This worked example follows an antibody Fv, a paired VH and VL, as it is changed step by step against a DUF1508 domain-containing protein from Amycolatopsis. DUF marks a domain of unknown function, and the sequence used here may be only one domain of the protein.

Target sequence: MARTPRFQLVDSANGTRWRLLGGNNLSLGGSAGTFRDATECAGAILRLRATVAGLTAEFSHTSGGSWRWLLYADAELVAVAGRGYGRKVEARQGLDRFRAAVPVAGLPGEERIADWRTKYRMDTRPGSR

The site combines strand residues (S31, E58, S60, H61, T62, R68, L70, Y72, E76, L77 and V80) with loop residues (N14, A32, G33, T34, S63 and A75). It offers a binder three kinds of surface: acidic side chains at E58 and E76, a basic one at R68, and small or greasy patches around A32, A75, L70, L77 and V80.

Binder residues carry the prefix H: or L: for the heavy or light chain, and target residues carry none. Numbering runs sequentially along each chain.

Starting binder, VH then VL: VH: EVQLVESGGGLVQPGGSLRLSCAASGFTISSVEMSWVRQAPGKGLEWVSVIRSDGRTNYADSVKGRFTISRHNSKNTLYLQMNSLRAEDTAVYYCARNRRGSLVWGQGTTVTVSS VL: DIVMTQSPSFLSASVGDRVTITCRASQGNSYNIAWYQQKPGKAPKLLIYALETLASGVPSRFSGSGSGTEFTLTISSLQPEDFATYYCQQLHPGSRITFGQGTKLEIK

Computed backbone of the complex, before any changes:
């Protein structure tokens, strides 16, 4: 039985980033940059959820000879494919899976909360003004 | 084909003013972010200013209050008004289109600030 | 702001050599990295954007990689036309841009 897609925070000395894992635990995609902390990163996930359908897609041929999808909010690169693909059509298919997973994916920490609560509560918005 | 052509550089005394122009073709300047980047003789690249597609601007600390970035959308032209010029402003000034977090550059125009 | 520290500042190499240029960022970045080539008297030319993506028309001997705070530009087999100065660039929030100080690559 395939697992539900989920977001995972990845902490390092350089900050926090997110990745989206598919049902088979392979990365569908991740954040293009890093965030100061987990709170800011979780806020970015929520904004991605609200906007993913409207982000502009680019398919780029990497310097290593593979294809990656890129997602932009205006000029800002927001998300990048979790891996390179051999062909452009495969990168497009990977993006379709990523976009489909974003609205239904578990938020960070939701899978650790007892099942009697069905809502993930994140009061961690980046400066919205 | 994207082209950026700068003009308006020249020799000016300290405390003087110049206005640089950058004529854009092959794209609409109001639809993307546009930047000015400069390079002093024998030195590296220094970002100067940006105007975003929504018209908001930002400046390097070294020029803030003295330089003003602007555009004329119907002429598809970017400007840099430079006031209170100093010797350290001597450089080649490049107009650049910022798309996908990276720059596509014009050929540059030279500004020399010298008494 | 994020400081980009580029090394080496100067590199002498022969045609056919493999060349690596490194940038270190003062704060982490994953994909908002670009690389430029500049020849004397010319404007910079985009080589690599989004960390590892080749710009249109750039030969496949150029590649970009990196993670965290360390990023590299590699030329797999140096050609005569590759002698130039190379700059890394990071895009910061607010559309602020910072550059490395440059690496001059010369023929041995």
């Amino acid at each position: 039985m395939a697992r539900t897609p989920r977001f995972q925070l990845v902490d390092s000395a350089n900050g926090t980033r997110w990745r989206l894992l598919g049902g088979n635990n392979l990365s569908l995609g991740g954040s293009a940059g890093t965030f100061r902390d987990a709170t800011e990163c979780a806020g970015a996930i929520l904004r991605l959820r609200a906007t993913v359908a409207g982000l502009t897609a680019e398919f780029s041929h990497t310097s290593g000879g593979s294809w990656r999808w890129l997602l932009y909010a205006d000029a800002e690169l927001v998300a990048v494919a979790g891996r390179g693909y051999g062909r452009k059509v495969e990168a497009r298919q990977g993006l379709d899976r990523f976009r489909a997973a974003v609205p239904v994916a578990g938020l960070p920490g939701e899978e650790r909360i007892a099942d009697w609560r069905t809502k993930y509560r994140m009061d961690t918005r980046p400066g919205s003004r | 084909e994207v082209q950026l052509v700068e003009s308006g550089g020249g020799l000016v005394q300290p405390g003087g003013s110049l206005r640089l122009s950058c004529a854009a073709s092959g794209f609409t300047i109001s639809s993307v972010e546009m930047s000015w980047v400069r390079q002093a003789p024998g030195k590296g690249l220094e970002w100067v200013s940006v105007i975003r597609s929504d018209g908001r601007t930002n400046y390097a600390d070294s020029v803030k209050g003295r330089f003003t970035i602007s555009r004329h959308n119907s002429k598809n032209t970017l400007y840099l008004q430079m006031n209170s010029l100093r010797a350290e402003d001597t450089a080649v000034y490049y107009c650049a289109r910022n798309r996908r977090g990276s720059l596509v550059w014009g050929q540059g125009t030279t500004v020399t600030v010298s008494s | 702001d994020i400081v980009m520290t580029q090394s080496p500042s100067f590199l002498s190499a022969s045609v056919g050599d493999r060349v690596t240029i490194t940038c270190r960022a003062s704060q982490g970045n994953s994909y908002n990295i670009a690389w430029y080539q500049q020849k004397p008297g010319k404007a910079p030319k985009l080589l690599i954007y989004a960390l590892e993506t080749l710009a249109s028309g750039v030969p496949s001997r150029f590649s970009g990689s990196g993670s965290g705070t360390e990023f590299t530009l590699t030329i797999s087999s140096l050609q005569p036309e590759d002698f130039a100065t190379y700059y890394c660039q990071q895009l910061h929030p607010g559309s602020r841009i910072t550059f490395g100080q440059g690496t001059k690559l010369e023929i041995k």

In the starting design, H:R100 in CDR-H3 pairs with E58 and packs against Y72, while H:E33 in CDR-H1 rests on A75. On the light chain, L:Y31 in CDR-L1 covers A32 and V80, and L:E52 in CDR-L2 forms a salt bridge with R68. Structures and outcomes alike are computed by a structure prediction model, and nothing here has been measured in the lab.

The first design is H:N58Y/L:Y31P. If you make these substitutions in this binder, predicted binding to the target goes down, and by a wide margin. H:N58, in CDR-H2, has no lasting target contact to lose. L:Y31 has more at stake: its backbone bonds to that of A32, and its ring packs on A32 and V80. The model no longer places either new residue with confidence. Proline lacks the aromatic bulk of tyrosine, which may contribute to the loss, but the pair was tested together. The starting design remains the best so far.

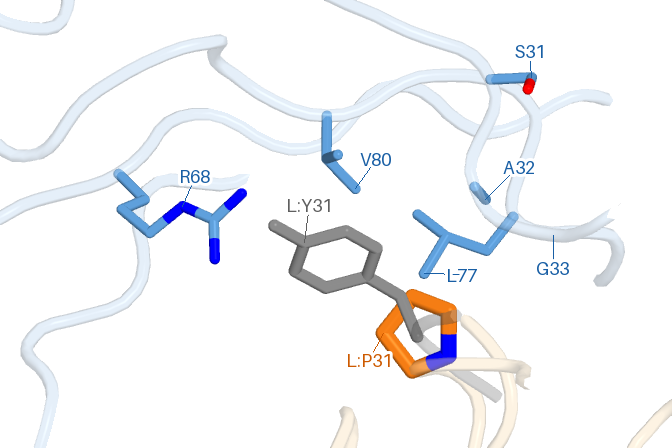
L:Y31P with target residues S31, A32, G33, R68, L77 and V80; the old side chain is gray, the new one orange and the target's residues blue. Throughout, dashed lines are the polar contacts of just the one model drawn; only those that persist from model to model count as bonds in the text.

Next comes L:S30G/L:E52D. In this variant, the predicted interaction with the target is strengthened. L:S30, in CDR-L1, sits only loosely near the A32–T34 loop, and glycine there does much the same. In CDR-L2, L:E52 packs on T62, shares a backbone bond with S63 and pairs with R68; L:D52 shows only the R68 salt bridge. Aspartate is shorter but keeps the negative charge that suits R68, which probably helps it fit here, though the gain cannot be assigned to either substitution. Both are carried forward.

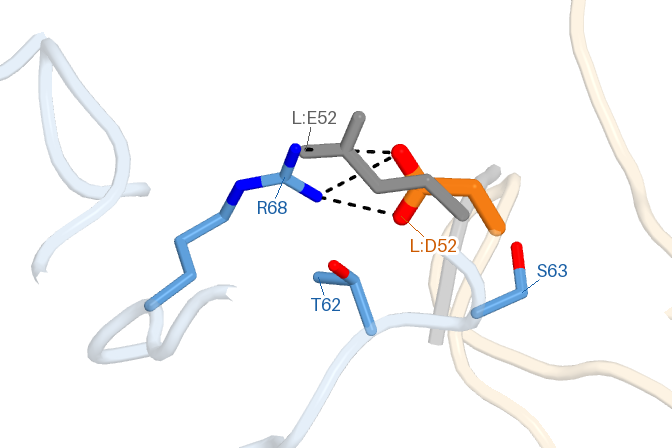
L:E52D with target residues T62, S63 and R68.

The following design changes one residue, H:N98L. Per the model, binding after this substitution, relative to the best design so far, moves upward. H:N98, in CDR-H3, makes only slight contact with A75, whereas H:L98 packs firmly against it. A greasy side chain likely suits alanine better than a polar one does. Light-chain contacts shift too: L:N32 now bonds to the backbone of L77, while L:A50 loses its packing on L70. H:L98 joins the best design so far.

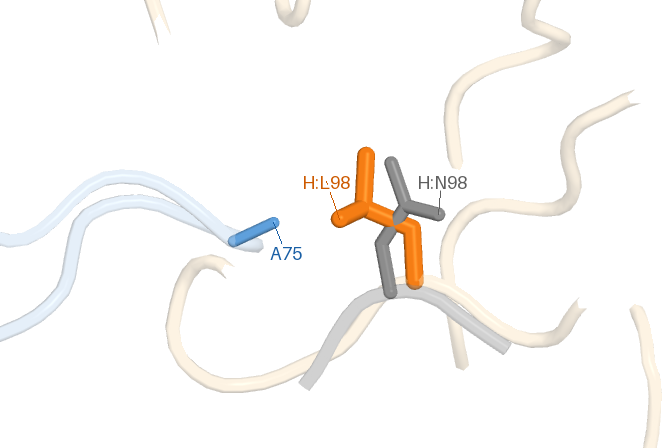
H:N98L with target residue A75.

The same position is tried again with H:L98Q. Note on this substitution: predicted binding goes down. Glutamine is not small, yet its contact with A75 is only slight where leucine packs well. With asparagine also ranking below leucine here, the likely reason is polarity against a nonpolar neighbor. H:L98 stays.

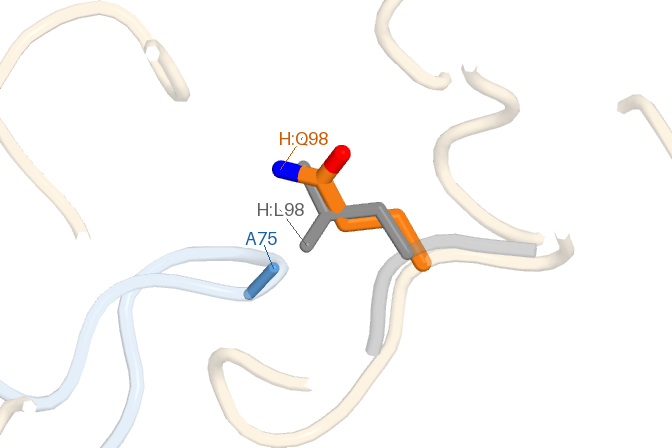
H:L98Q with target residue A75.

Three substitutions arrive together in H:R100K/L:Y31S/L:N32D. What this design does to predicted binding, relative to the best so far, is reduce it severely. Before the change, H:R100 pairs with E58 and packs on Y72, L:Y31 packs on A32, R68, L77 and V80, and L:N32 reaches the backbone of L77. Afterward none of the three new residues has a dependable position. Lysine keeps the positive charge, but serine gives up the whole aromatic surface of L:Y31, a plausible part of the loss. The trial cannot divide the blame, and the best design is unchanged.

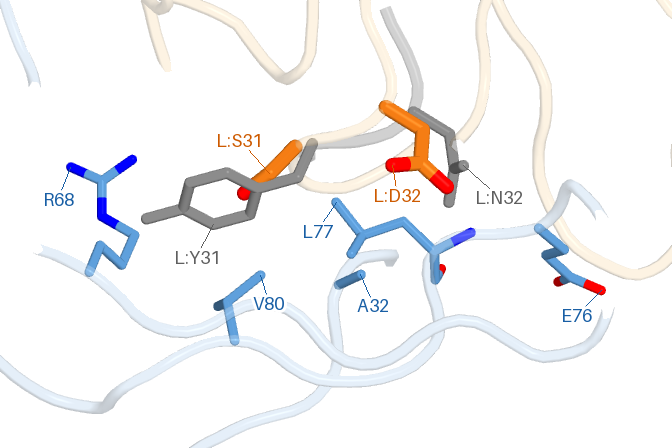
L:Y31S and L:N32D, with the variant laid onto the earlier design's pose, beside target residues A32, R68, E76, L77 and V80.

H:G101W is tested alone, in CDR-H3. It is a large predicted loss for binding. H:G101 shares a backbone-to-backbone bond with A75, and H:W101 has no lasting target contact. The salt bridge from H:R99 to E58 disappears as well, as do the contacts of L:N32 with L77; a new bond from L:Y49 to E58 does not make up for them. The likely problem is size, since tryptophan puts a very large side chain where glycine has none. Glycine is kept.

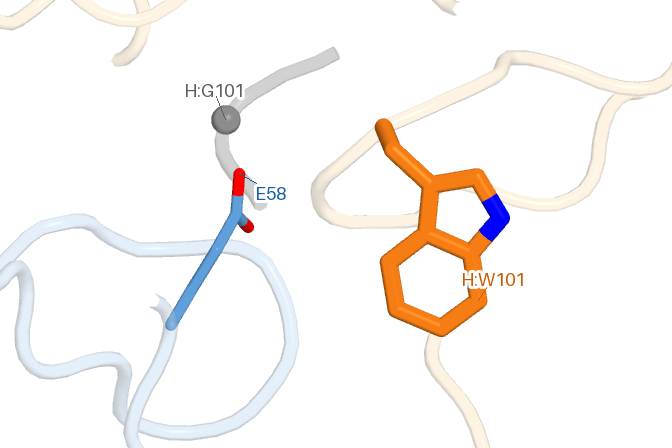
H:G101W, with the old binder laid onto the new pose, beside target residue E58.

The next design is H:L98N/H:G101W/L:D52V. If you make these substitutions in this binder, predicted binding goes down sharply. The starting contacts are H:L98 against A75, the backbone bond of H:G101 to A75, and the salt bridge of L:D52 with R68. The model gives no reliable placement for any of the replacements. Valine has no charge to offer R68, which probably hurts, but H:G101W is already costly alone, so the share due to valine is unknown. Nothing is carried forward.

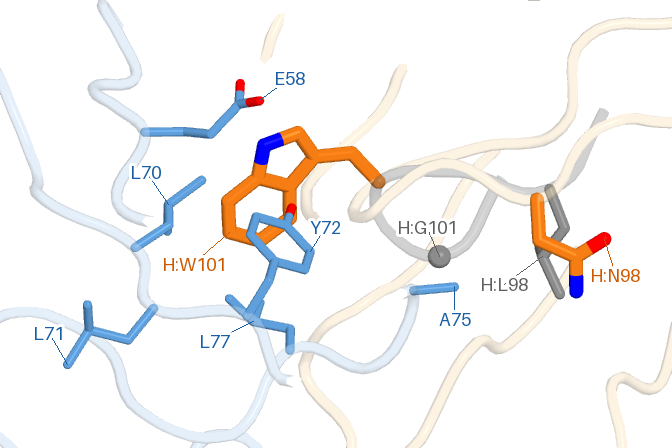
H:G101W and H:L98N, with the variant laid onto the earlier design's pose, beside target residues E58, L70, L71, Y72, A75 and L77.

Now consider H:S53T/H:R99E/L:L91Y. In this variant, the predicted interaction with the target is strengthened. The contacts give a mixed account. In CDR-H2, H:S53 gives up a hydrogen bond to D74, and H:T53 only brushes that residue. In CDR-H3, H:E99 loses the salt bridge that H:R99 made with E58. In CDR-L3, L:Y91 packs on E76 as L:L91 did, and nearby L:N29 gains a bond to the backbone of T34. Tyrosine's larger aromatic surface may help, but no single substitution can be credited. All three enter the best design so far.

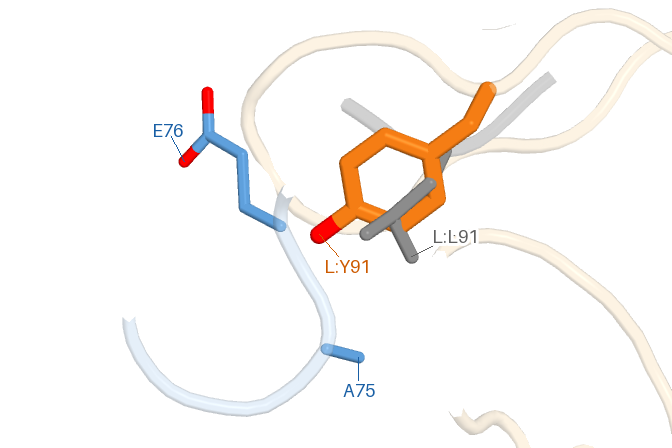
L:L91Y with target residues A75 and E76.

CDR-L1 is revisited with L:Y31V/L:N32T. Per the model, binding after these substitutions, relative to the best design so far, moves steeply downward. L:Y31 had packed on A32, R68 and V80 and bonded to the A32 backbone, and L:N32 had bonded to the backbone of L77. Neither replacement is placed confidently. Valine is greasy but much smaller than tyrosine and not aromatic, so greasiness alone may not be enough at position 31. The change at position 32 clouds that reading. Both original residues stay.

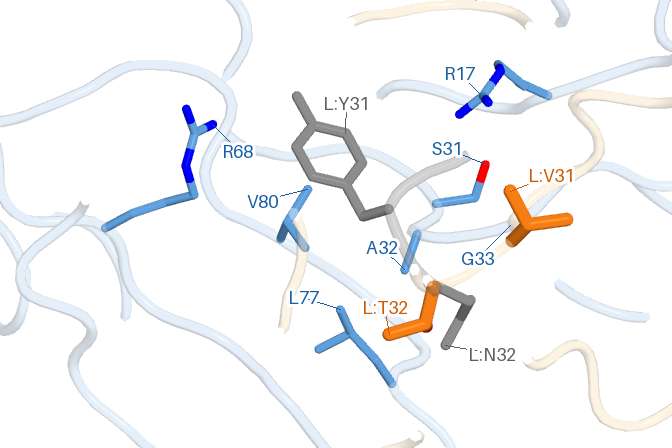
L:Y31V and L:N32T, with the variant laid onto the earlier design's pose, beside target residues R17, S31, A32, G33, R68, L77 and V80.

H:S102T is a small change near the end of CDR-H3. Note on this substitution: predicted binding stays put. Neither serine nor threonine has a lasting target contact, and the two are similar in size and polarity, which fits the result. The best design keeps H:S102.

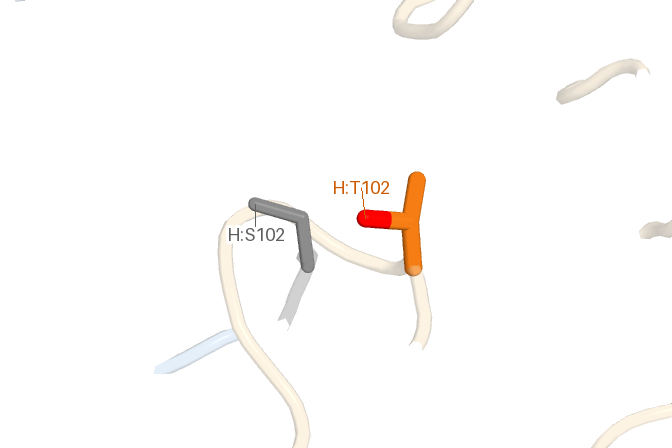
H:S102T, with no target residue close enough to be drawn.

That substitution returns in company as H:I29F/H:S102T/L:I33L. What this design does to predicted binding, relative to the best so far, is improve it. None of the three positions, in CDR-H1, CDR-H3 and CDR-L1, touches the target lastingly before or after, and L:N32 even loses its bond to the L77 backbone. The contacts therefore don't explain the gain. H:S102T was neutral alone, so the benefit may lie with the other two or with the combination. All three are carried forward.

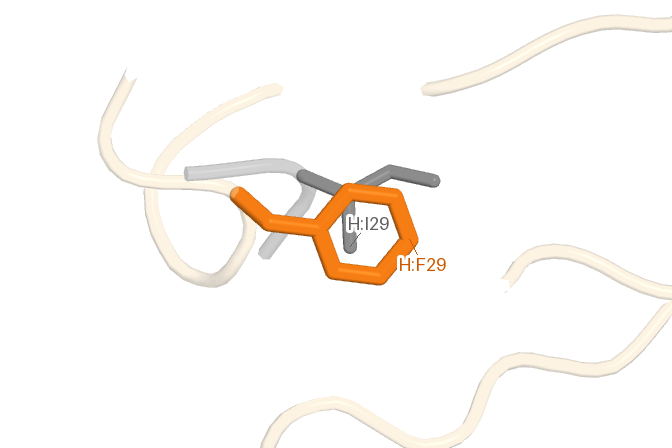
H:I29F, with no target residue close enough to be drawn.

The next design is H:L98F/L:N32R/L:T53Y. It is a large predicted loss for binding, even though its contact list grows. H:F98 still packs on A75. L:R32 forms a salt bridge with E76, and L:Y53, in CDR-L2, spreads from S60 onto T62, R68 and L70, where L:T53 had touched only S60. The contacts don't account for the drop. All three replacements are bulkier than the originals, so crowding is possible but unproven. The best design is unchanged.

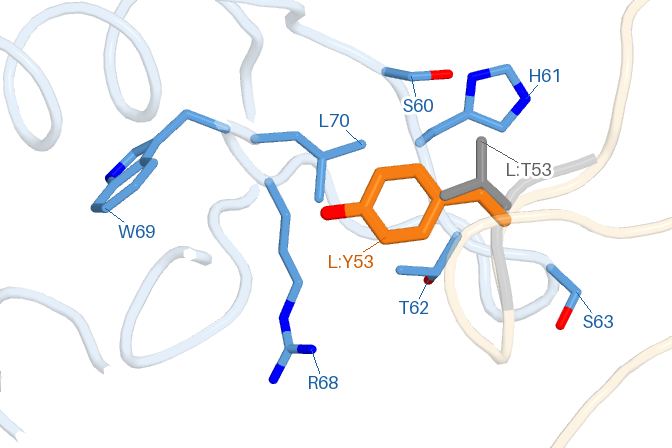
L:T53Y with target residues S60, H61, T62, S63, R68, W69 and L70.

Then comes H:G101A/L:N29D/L:G30S. If you make these substitutions in this binder, predicted binding goes down. H:A101 keeps the backbone bond to A75. L:D29 exchanges the bond that L:N29 made to the backbone of T34 for a salt bridge with R17, and L:S30 stays only loosely in contact with the loop. Nearby, L:G28 loses its backbone bonds to N14 and T34. Those lost loop contacts may outweigh the new charge pair, but the substitutions are not separated. None is kept.

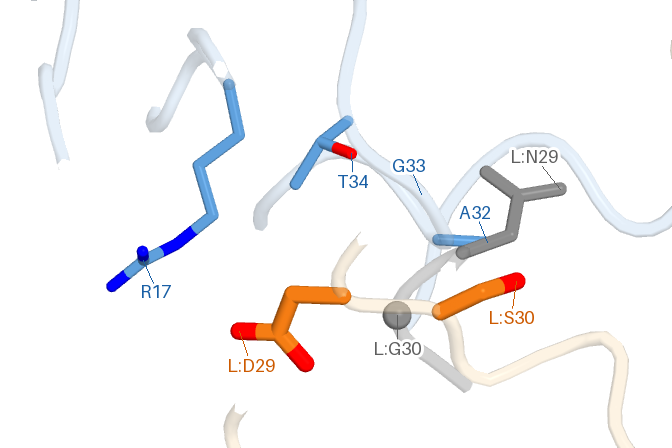
L:N29D and L:G30S with target residues R17, A32, G33 and T34.

L:G28I/L:Y31M also falls in CDR-L1. In this variant, the predicted interaction with the target is greatly weakened. L:I28 packs on T34 but lacks the backbone bonds that L:G28 makes to N14 and T34. L:M31 keeps the backbone bond to A32 and the packing on V80, yet loses the packing on A32. Methionine is sizeable and greasy but not aromatic, so the ring itself may matter, although the change at L:G28 could be equally to blame. The best design stands.

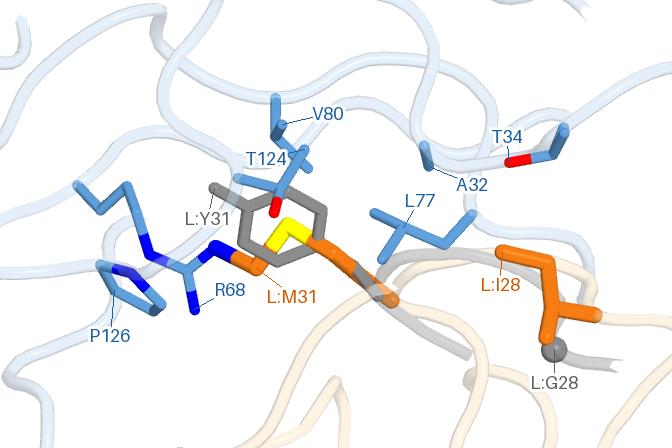
L:Y31M and L:G28I with target residues A32, T34, R68, L77, V80, T124 and P126.

The overall best is therefore the design completed by H:I29F/H:S102T/L:I33L. It also carries L:S30G, L:E52D, H:N98L, H:S53T, H:R99E and L:L91Y, and it is predicted to bind far better than the starting design.

Final binder, VH then VL: VH: EVQLVESGGGLVQPGGSLRLSCAASGFTFSSVEMSWVRQAPGKGLEWVSVIRTDGRTNYADSVKGRFTISRHNSKNTLYLQMNSLRAEDTAVYYCARLERGTLVWGQGTTVTVSS VL: DIVMTQSPSFLSASVGDRVTITCRASQGNGYNLAWYQQKPGKAPKLLIYALDTLASGVPSRFSGSGSGTEFTLTISSLQPEDFATYYCQQYHPGSRITFGQGTKLEIK

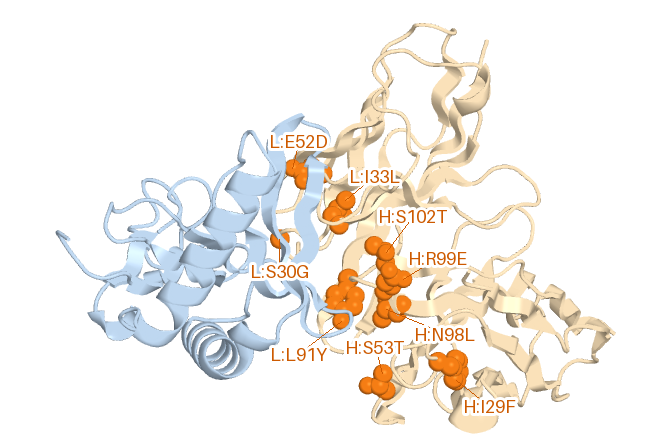
The whole final complex, with the target pale blue, the binder pale orange and the side chains that differ from the start shown as orange spheres.

What does this target want from a binder? On the heavy chain, the predictions favor a greasy, mid-sized residue at H:98 to cover A75. Leucine beats asparagine and glutamine in single changes, while phenylalanine was tried only in a losing combination. They favor glycine at H:101: tryptophan is costly alone, and alanine appears only in a weaker group. H:R100 pairs with E58 in the final model, but its one replacement, lysine, was never isolated. The charge at H:99 seems less critical, since glutamate sits there in the best design.

On the light chain, tyrosine at L:31 looks important for A32 and V80. Proline, serine, valine and methionine all accompany large losses, though always beside another change. An acid at L:52 suits R68, with aspartate the favored form and valine doubtful. L:G28 and L:N29 hold the N14 and T34 loop in the final model, and L:Y91 packs on E76; the evidence for each comes from grouped changes. Above all, avoid bulk at H:101 and polar side chains against A75, and don't assume that more contacts mean better predicted binding.